Scientist: The target is the divalent-cation tolerance protein CutA from Synechococcales: MPMSTDLSLVLTTEADQSKAEALAEQLITGRLAACVTLMPVQSCYRWQGEIERSQEVQLIIKTSPQRLEQLLASLEAIHSYDTPEILHLAARAGAAYGAWALDALSSDDSSSDPAERPGSEHQAG

The starting minibinder is: GPPPLSDAESEAFAARMRVVLRFLKRRLGADHPDVRRVEALYDAFLANANTPESVAYYAALKEYGEEVMLRLLAQ

Co-folded model of the target and the binder:
Amino acid sequence: MPMSTDLSLVLTTEADQSKAEALAEQLITGRLAACVTLMPVQSCYRWQGEIERSQEVQLIIKTSPQRLEQLLASLEAIHSYDTPEILHLAARAGAAYGAWALDALSSDDSSSDPAERPGSEHQAG
Amino acid sequence: GPPPLSDAESEAFAARMRVVLRFLKRRLGADHPDVRRVEALYDAFLANANTPESVAYYAALKEYGEEVMLRLLAQ
């Protein structure tokens, strides 16, 4: 068996911290994400012949391949942008983080004991 | 009322809702009342995409699609 856990990363942006936090909370509450990292970013892109810059918040959503389809559909239904950035990538997680992430995603496993959360100092991503 | 969606906005939104509708059909079945309502709103949106009414169908589909998806998350 592999030494690592398969996860999926989903990248999307929101216009500001408040909207990004609201989306992250919905995804975590619904167990579609084990963790959502929020990063203020500046996006640079061509718009109407000009290079534009905008301030946004990047969400990095850590989920499992099993949750991915519902996560993507949920983002399409819930996201505040009319045309949201939604990109997804396969990822392999280290054993401890991967086990924690999969447990965080499990609502039907009947565990009454939440998995211990890795501290930010002990977590790579 | 507000101006109708541009062609690009309508196409982008239709693409989003196709993903949602496809997922809901697979998860709940095509005959589920929520799926039928989302599909009816989607069809109405497409039929009216270049009219002032498109904004109302856009809003209804977005709100109801979000509501159904959030209910699934709560289960």

Colleague: All structures and binding outcomes here are computed predictions, not laboratory measurements.

Scientist: Binder F23, in helix 1, rests against target E69, Q70 and A73, while binder K62, in helix 3, grazes target H79. Would F23E+K62L count as affinity-maturing?

Colleague: No, predicted affinity erodes sharply, and no reliable bound structure emerges. Glutamate may be repelled by target E69, though K62L could also contribute.

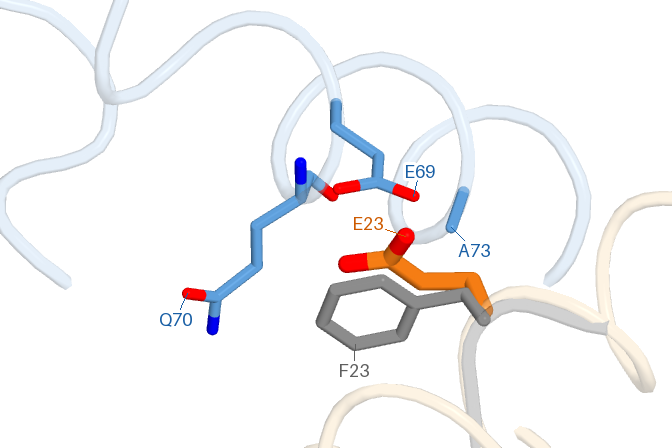
F23E overlaid on the earlier pose beside target E69, Q70 and A73, with the old side chain gray, the new one orange and target residues blue. Here and below, any dashes link polar atoms that lie close in one sampled model; a bond that most other predictions lack is treated as absent in the text.

Scientist: Would F23D+K62E, at those same contacts, strengthen the binder's grip?

Colleague: No, the modelled grip is far weaker, and the binder's placement is uncertain. Two added negative charges probably suit this acidic site poorly.

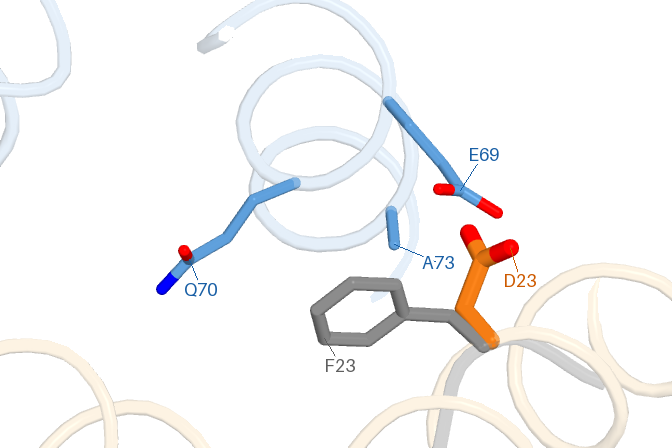
F23D overlaid on the earlier pose, near target E69, Q70 and A73.

Scientist: Binder R27 hydrogen-bonds to target Q70, and binder E66 lies against target I78. Does R27H+E66N improve or spoil binding?

Colleague: It is predicted to spoil it, leaving no dependable contacts to read. Both replacements are shorter and may not reach their partners.

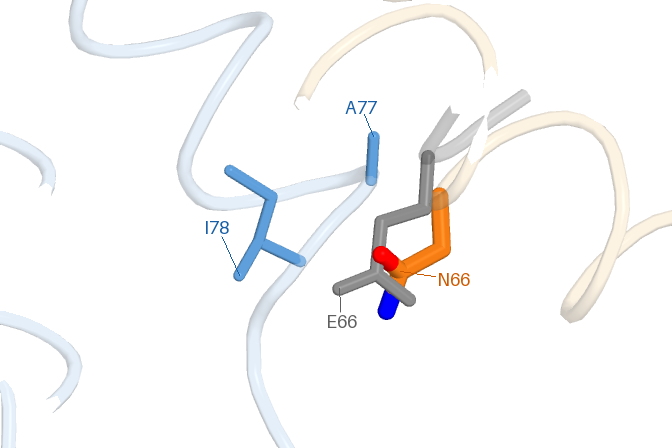
E66N beside target A77 and I78.

Scientist: Binder Y58 hydrogen-bonds to target D82, and binder M69 covers A73, S74 and A77 on a target helix. Would Y58H+M69Q mature affinity?

Colleague: No, computed affinity falls steeply, with no convincing docking. Polar glutamine may be a poor cover for the alanines, but I cannot separate its effect from the histidine's.

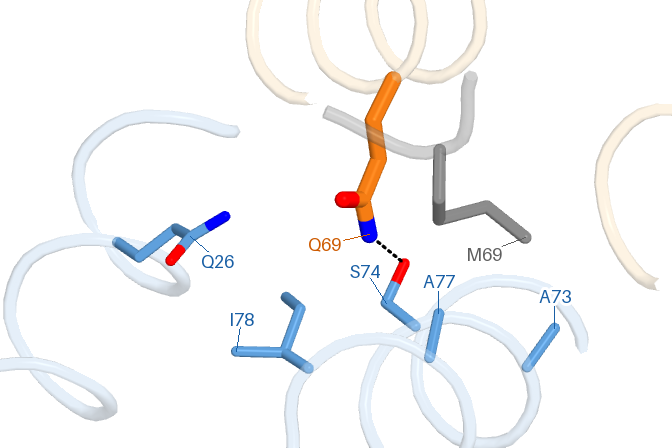
M69Q among target Q26, A73, S74, A77 and I78.

Scientist: Binder R16 forms a salt bridge with target E76 and hydrogen-bonds to the target backbone at E76, H79, Y81 and D82. Would R16D+M69L, which also replaces that methionine, tighten the grip?

Colleague: No, the predicted grip weakens greatly, and the complex is unresolved. Aspartate cannot donate those hydrogen bonds and would face acidic residues, a likely part of the loss.

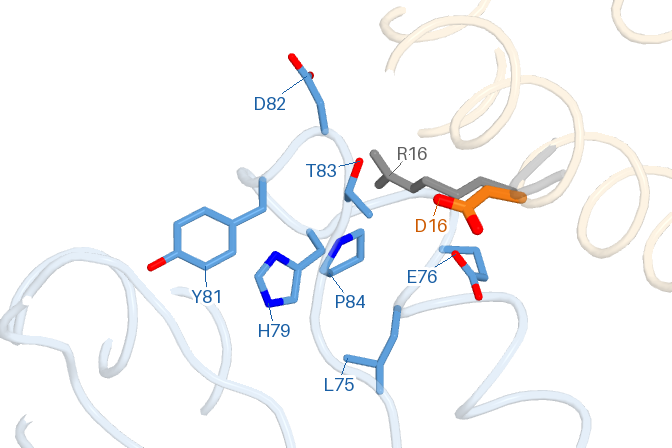
R16D overlaid on the earlier pose, with target residues including E76, H79, Y81, D82 and P84.

Scientist: F23I+R27T replaces two binder residues that both meet target Q70. Does it help or harm binding?

Colleague: It does considerable harm in the prediction, which gives no trustworthy arrangement. Short, beta-branched side chains may lose reach here and also favor a helix less.

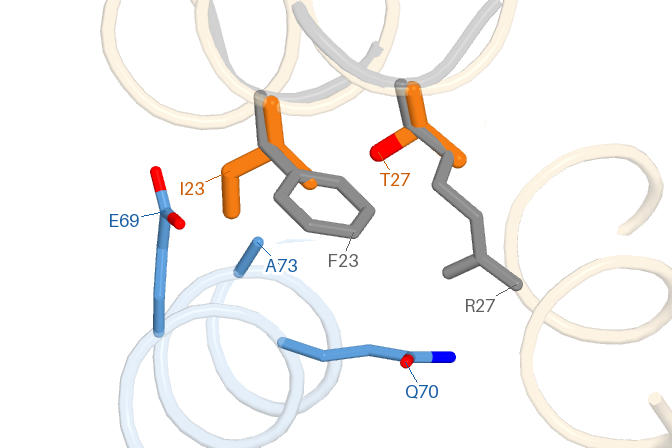
F23I+R27T overlaid on the earlier pose, near target E69, Q70 and A73.

Scientist: Binder V19 touches target A73 and E76, and binder L73 touches target G30 and L32. Is V19Y+L73V affinity-maturing?

Colleague: No, expected affinity drops heavily, and the new contacts are unknown. Tyrosine might crowd the target helix, while valine might fall short of target L32.

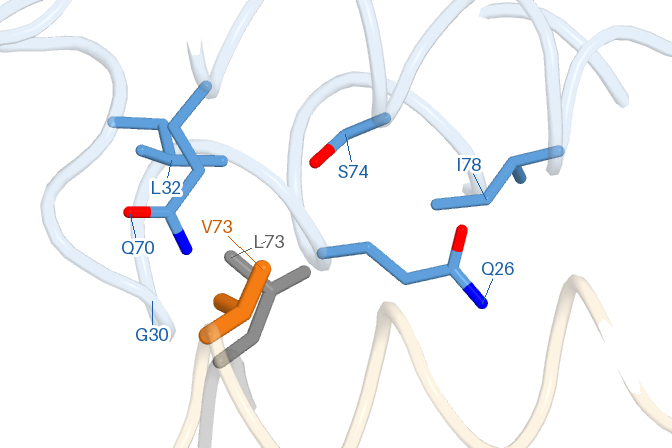
L73V with nearby target residues, including G30 and L32.

Scientist: Binder Y58 has that hydrogen bond to target D82, and binder G65 just brushes target A77. Would Y58K+G65A strengthen the hold?

Colleague: Yes, predicted binding strengthens, and this variant replaces the start as the running best. Binder K58 forms a salt bridge with target D82, and binder K62 gains a hydrogen bond to the backbone of target A77, which the new alanine still only brushes. Charge pairing may help, as may alanine steadying helix 3, so neither change gets sole credit.

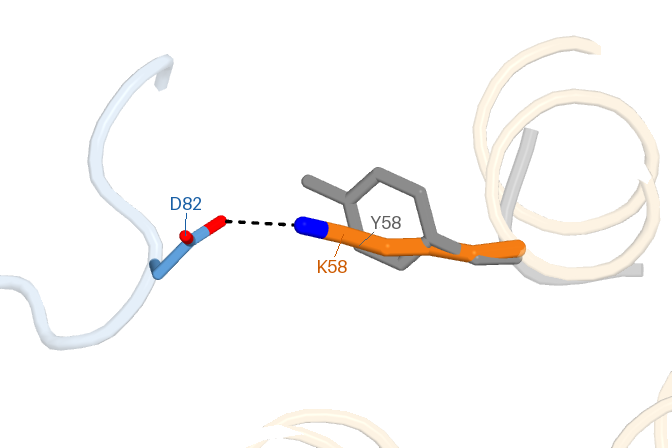
Y58K beside target D82.

Scientist: Binder M17 and L72 make only glancing contact with target E76 and Q70, respectively. Does adding M17Y+L72H improve or spoil binding?

Colleague: It badly spoils modelled binding, and the binder finds no clear seat. Such faint original contacts do not explain the loss.

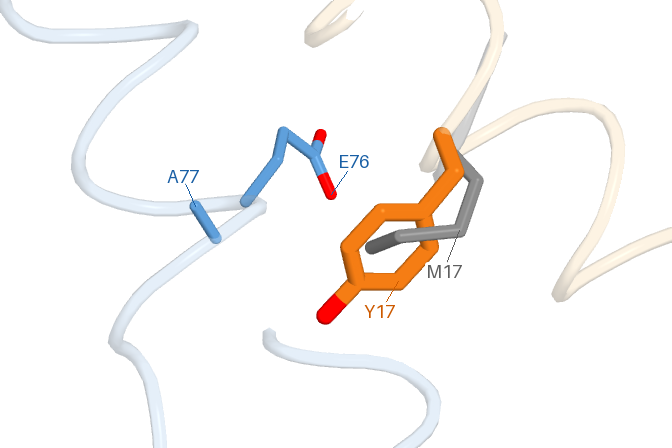
M17Y near target E76 and A77.

Scientist: F23W+K58I alters the binder's ring against target E69, Q70 and A73, and its salt bridge to target D82. Would affinity mature?

Colleague: No, predicted affinity erodes severely, without a credible complex. Isoleucine cannot pair with the aspartate, and tryptophan may be too bulky for the phenylalanine's place.

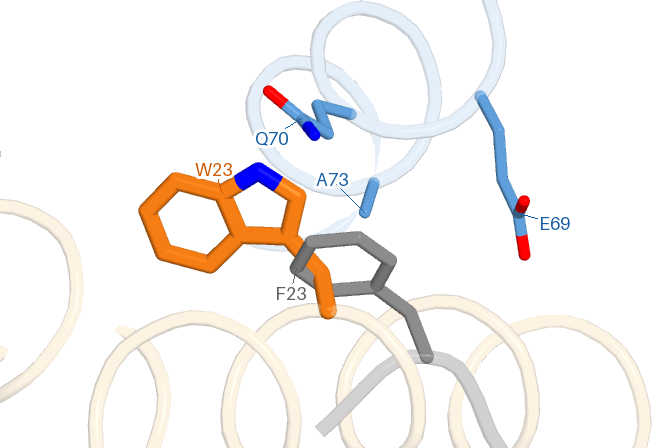
F23W beside target E69, Q70 and A73.

Scientist: F23M+E66L replaces the same ring and the binder glutamate now lying against target A77 and I78. Is the grip firmer?

Colleague: No, the computed grip is much looser, with no settled geometry. Both replacements are hydrophobic, so that alone seems insufficient, and the ring's shape or the glutamate's charge may matter.

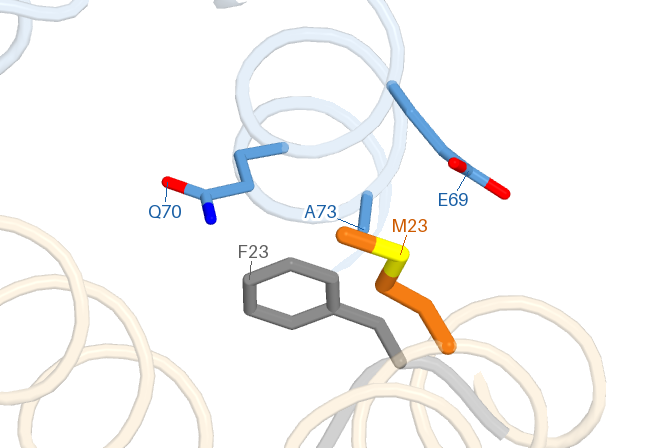
F23M beside target E69, Q70 and A73.

Scientist: Binder E53 has no lasting target contact, while binder M69 covers target A73, S74 and A77. Does E53G+M69A help or hurt?

Colleague: It hurts predicted binding. Binder G53 stays out of contact, and A69 meets target I78 instead of the methionine's partners. Binder L73 picks up target Q26, but binder V19 and F23 lose target E76 and E69, respectively. The smaller alanine may shift the packing, and glycine may loosen helix 3.

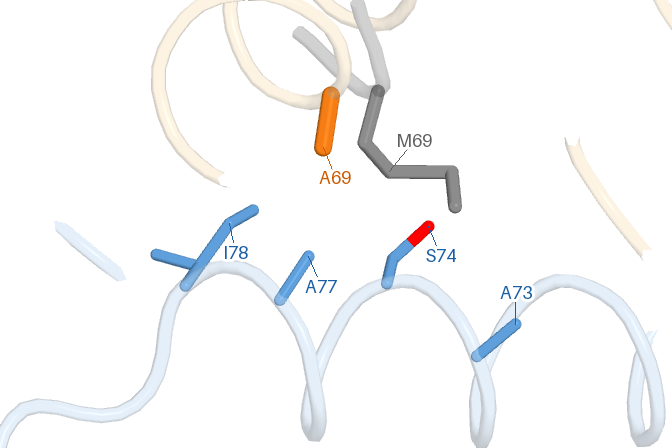
M69A near target A73, S74, A77 and I78.

Scientist: F23S+L73H changes the binder's ring over target E69, Q70 and A73 and its leucine against target G30 and L32. Would that mature affinity?

Colleague: No, modelled affinity falls a long way. Binder S23 merely skims target Q70 and A73. Binder H73 keeps the leucine's contacts and adds hydrogen bonds to target S74 and the Q26 backbone. These apparently cannot offset the lost ring, or the histidine carries its own cost.

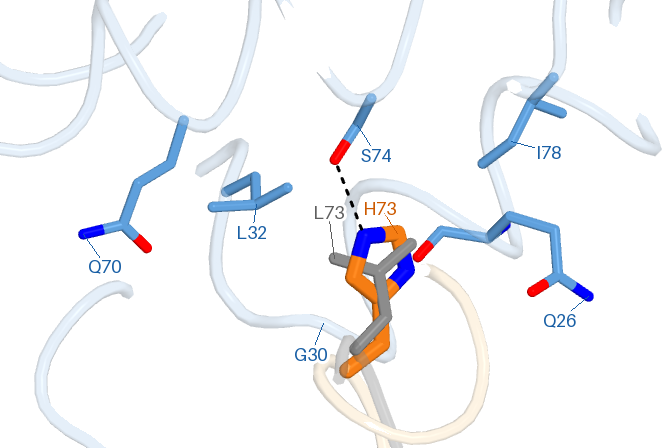
L73H with target residues including Q26, G30, L32 and S74.

Scientist: Binder V20 sits against target E76 and A77, and binder L72 grazes target Q70. Would V20L+L72I strengthen the grip?

Colleague: No, the expected grip is far weaker, and the docking is unreliable. Although both changes look conservative, leucine may be too large for the valine's space.

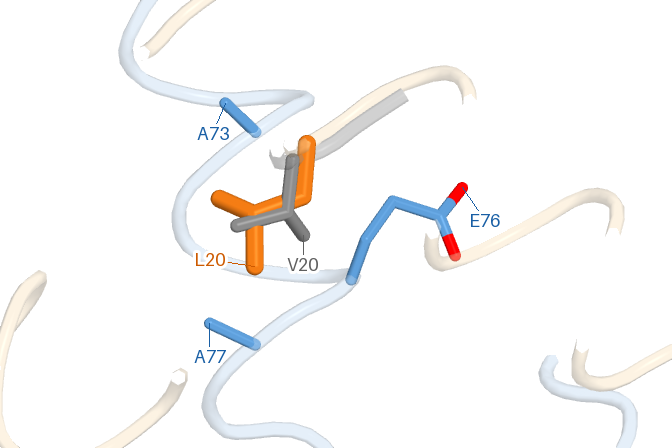
V20L beside target A73, E76 and A77.

Scientist: Binder A12 has no consistent partner, while binder R16 pairs with target E76 and bonds to the neighboring loop's backbone. Does A12I+R16V improve or spoil binding?

Colleague: It spoils predicted binding severely, leaving no well-defined complex. Valine's side chain, like aspartate's, cannot donate hydrogen bonds, which again suggests that the arginine's network matters.

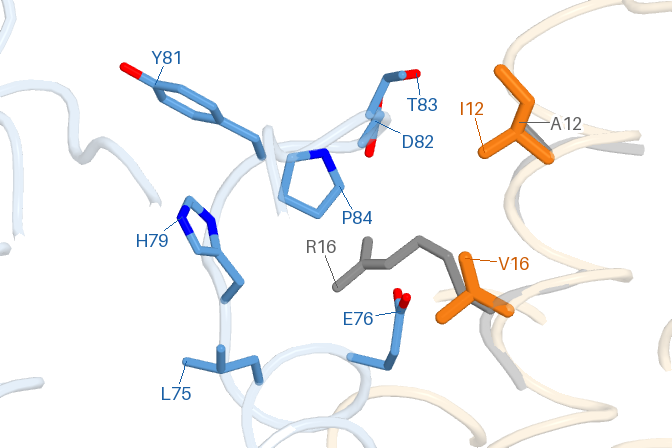
A12I+R16V overlaid on the earlier pose, with target residues including E76, H79, Y81 and P84.

Scientist: Binder R26 forms a salt bridge with target E69, and binder L72 lightly touches target Q70. Is R26L+L72A affinity-maturing?

Colleague: No, computed affinity erodes greatly. Neither new residue holds a target contact. Binder R22 takes over the bridge to target E69, and binder R27 and M69 gain target G30 and I78, respectively. However, binder R16 loses target Y81 and P84, and binder V19 loses target E76. The binder seems to shift at the expense of its hold on the loop.

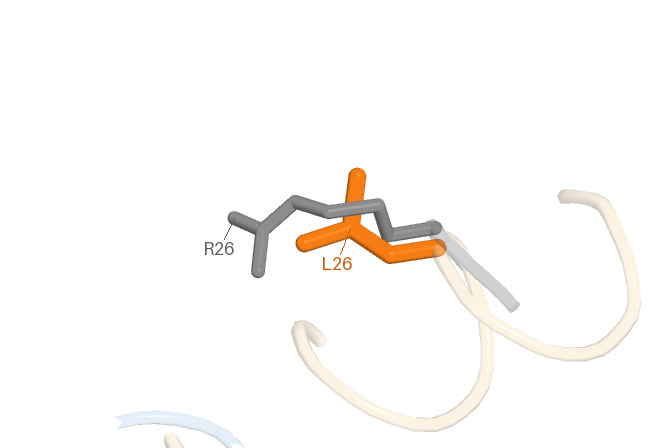
R26L with the old binder overlaid on the new pose and no target residue close enough to draw.

Scientist: Binder K58 pairs with target D82, and binder K62 leans on target A77 and bonds to its backbone. Would K58Q+K62H tighten the hold?

Colleague: No, the predicted hold weakens sharply. Binder Q58 hardly reaches target D82, and binder H62 keeps the backbone bond but loses the packing. Removing positive charge near an acidic loop is a plausible cause.

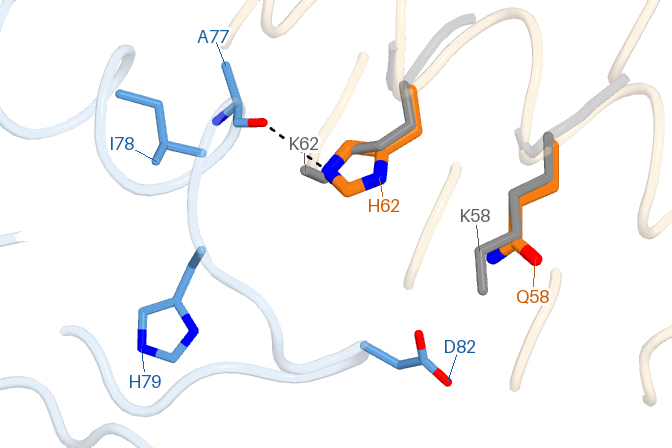
K58Q+K62H near target A77, I78, H79 and D82.

Scientist: Binder Y64 makes no regular target contact, and binder L73 rests on target G30 and L32. Does Y64V+L73I improve or spoil binding?

Colleague: It improves modelled binding and becomes the running best. Binder V64 stays off the interface, and binder I73 keeps target L32 but loses G30, so the contacts do not explain the gain. Isoleucine may fit better, or valine may adjust the binder's own packing.

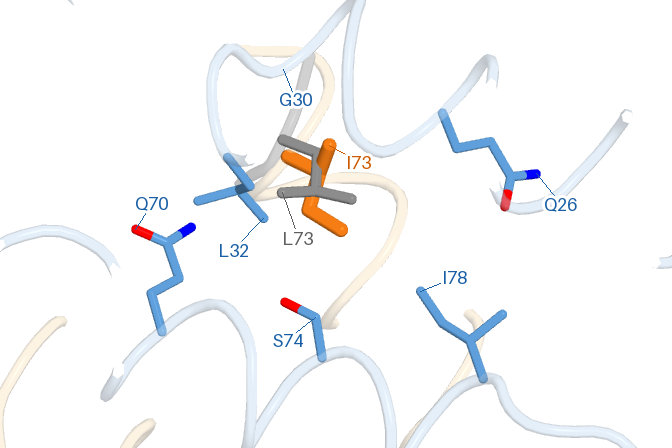
L73I with surrounding target residues, including G30 and L32.

Scientist: Binder E66 lies against target I78, and binder M69 spans target A73, S74 and A77. Would E66K+M69I mature affinity?

Colleague: No, predicted affinity declines. Binder K66 still meets target I78, while binder I69 trades target A73 for I78. Binder K62 loses its bond to target A77, and binder L70 loses target Q26. The new lysine may repel binder K62, or the branched isoleucine may reseat the helix.

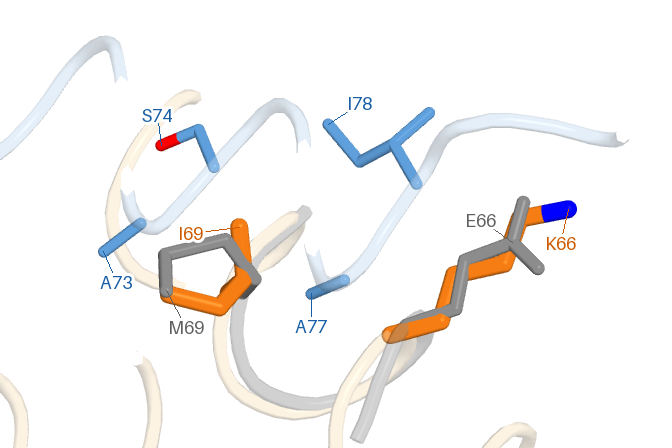
E66K+M69I beside target A73, S74, A77 and I78.

Scientist: Which design is best overall?

Colleague: The one carrying Y58K+Y64V+G65A+L73I, predicted to bind far better than the start: GPPPLSDAESEAFAARMRVVLRFLKRRLGADHPDVRRVEALYDAFLANANTPESVAYKAALKEVAEEVMLRLIAQ

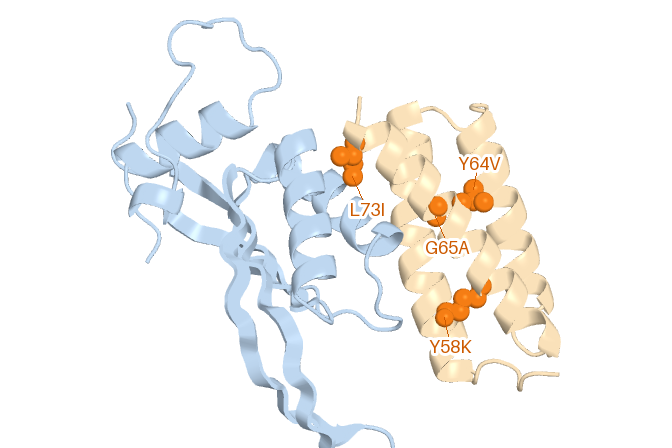
The final complex, with the target pale blue, the binder pale orange and side chains that differ from the start as orange spheres.

Scientist: What does this target want from a binder?

Colleague: Every change comes paired with another, so single-position preferences are inferences. The predictions favor long, positive side chains around a snug hydrophobic center. Binder R16 pairs with target E76 and bonds to the adjoining loop, binder R26 pairs with target E69, and binder K58 with target D82. Binder R27 bonds to target Q70, and binder K62 to the backbone of target A77 and H79.

In the center, they favor the binder's small V19 and V20, aromatic F23 and flexible M69 against the target helix bearing A73 and A77. Binder E66 and L70 cover target I78, and binder I73 meets target L32, with V64 and A65 possibly helping within the binder.

They argue against acidic replacements facing this acidic site, shortening the arginines or lysines, enlarging the binder's valines at 19 and 20, and replacing its F23 or M69, even with other hydrophobic residues.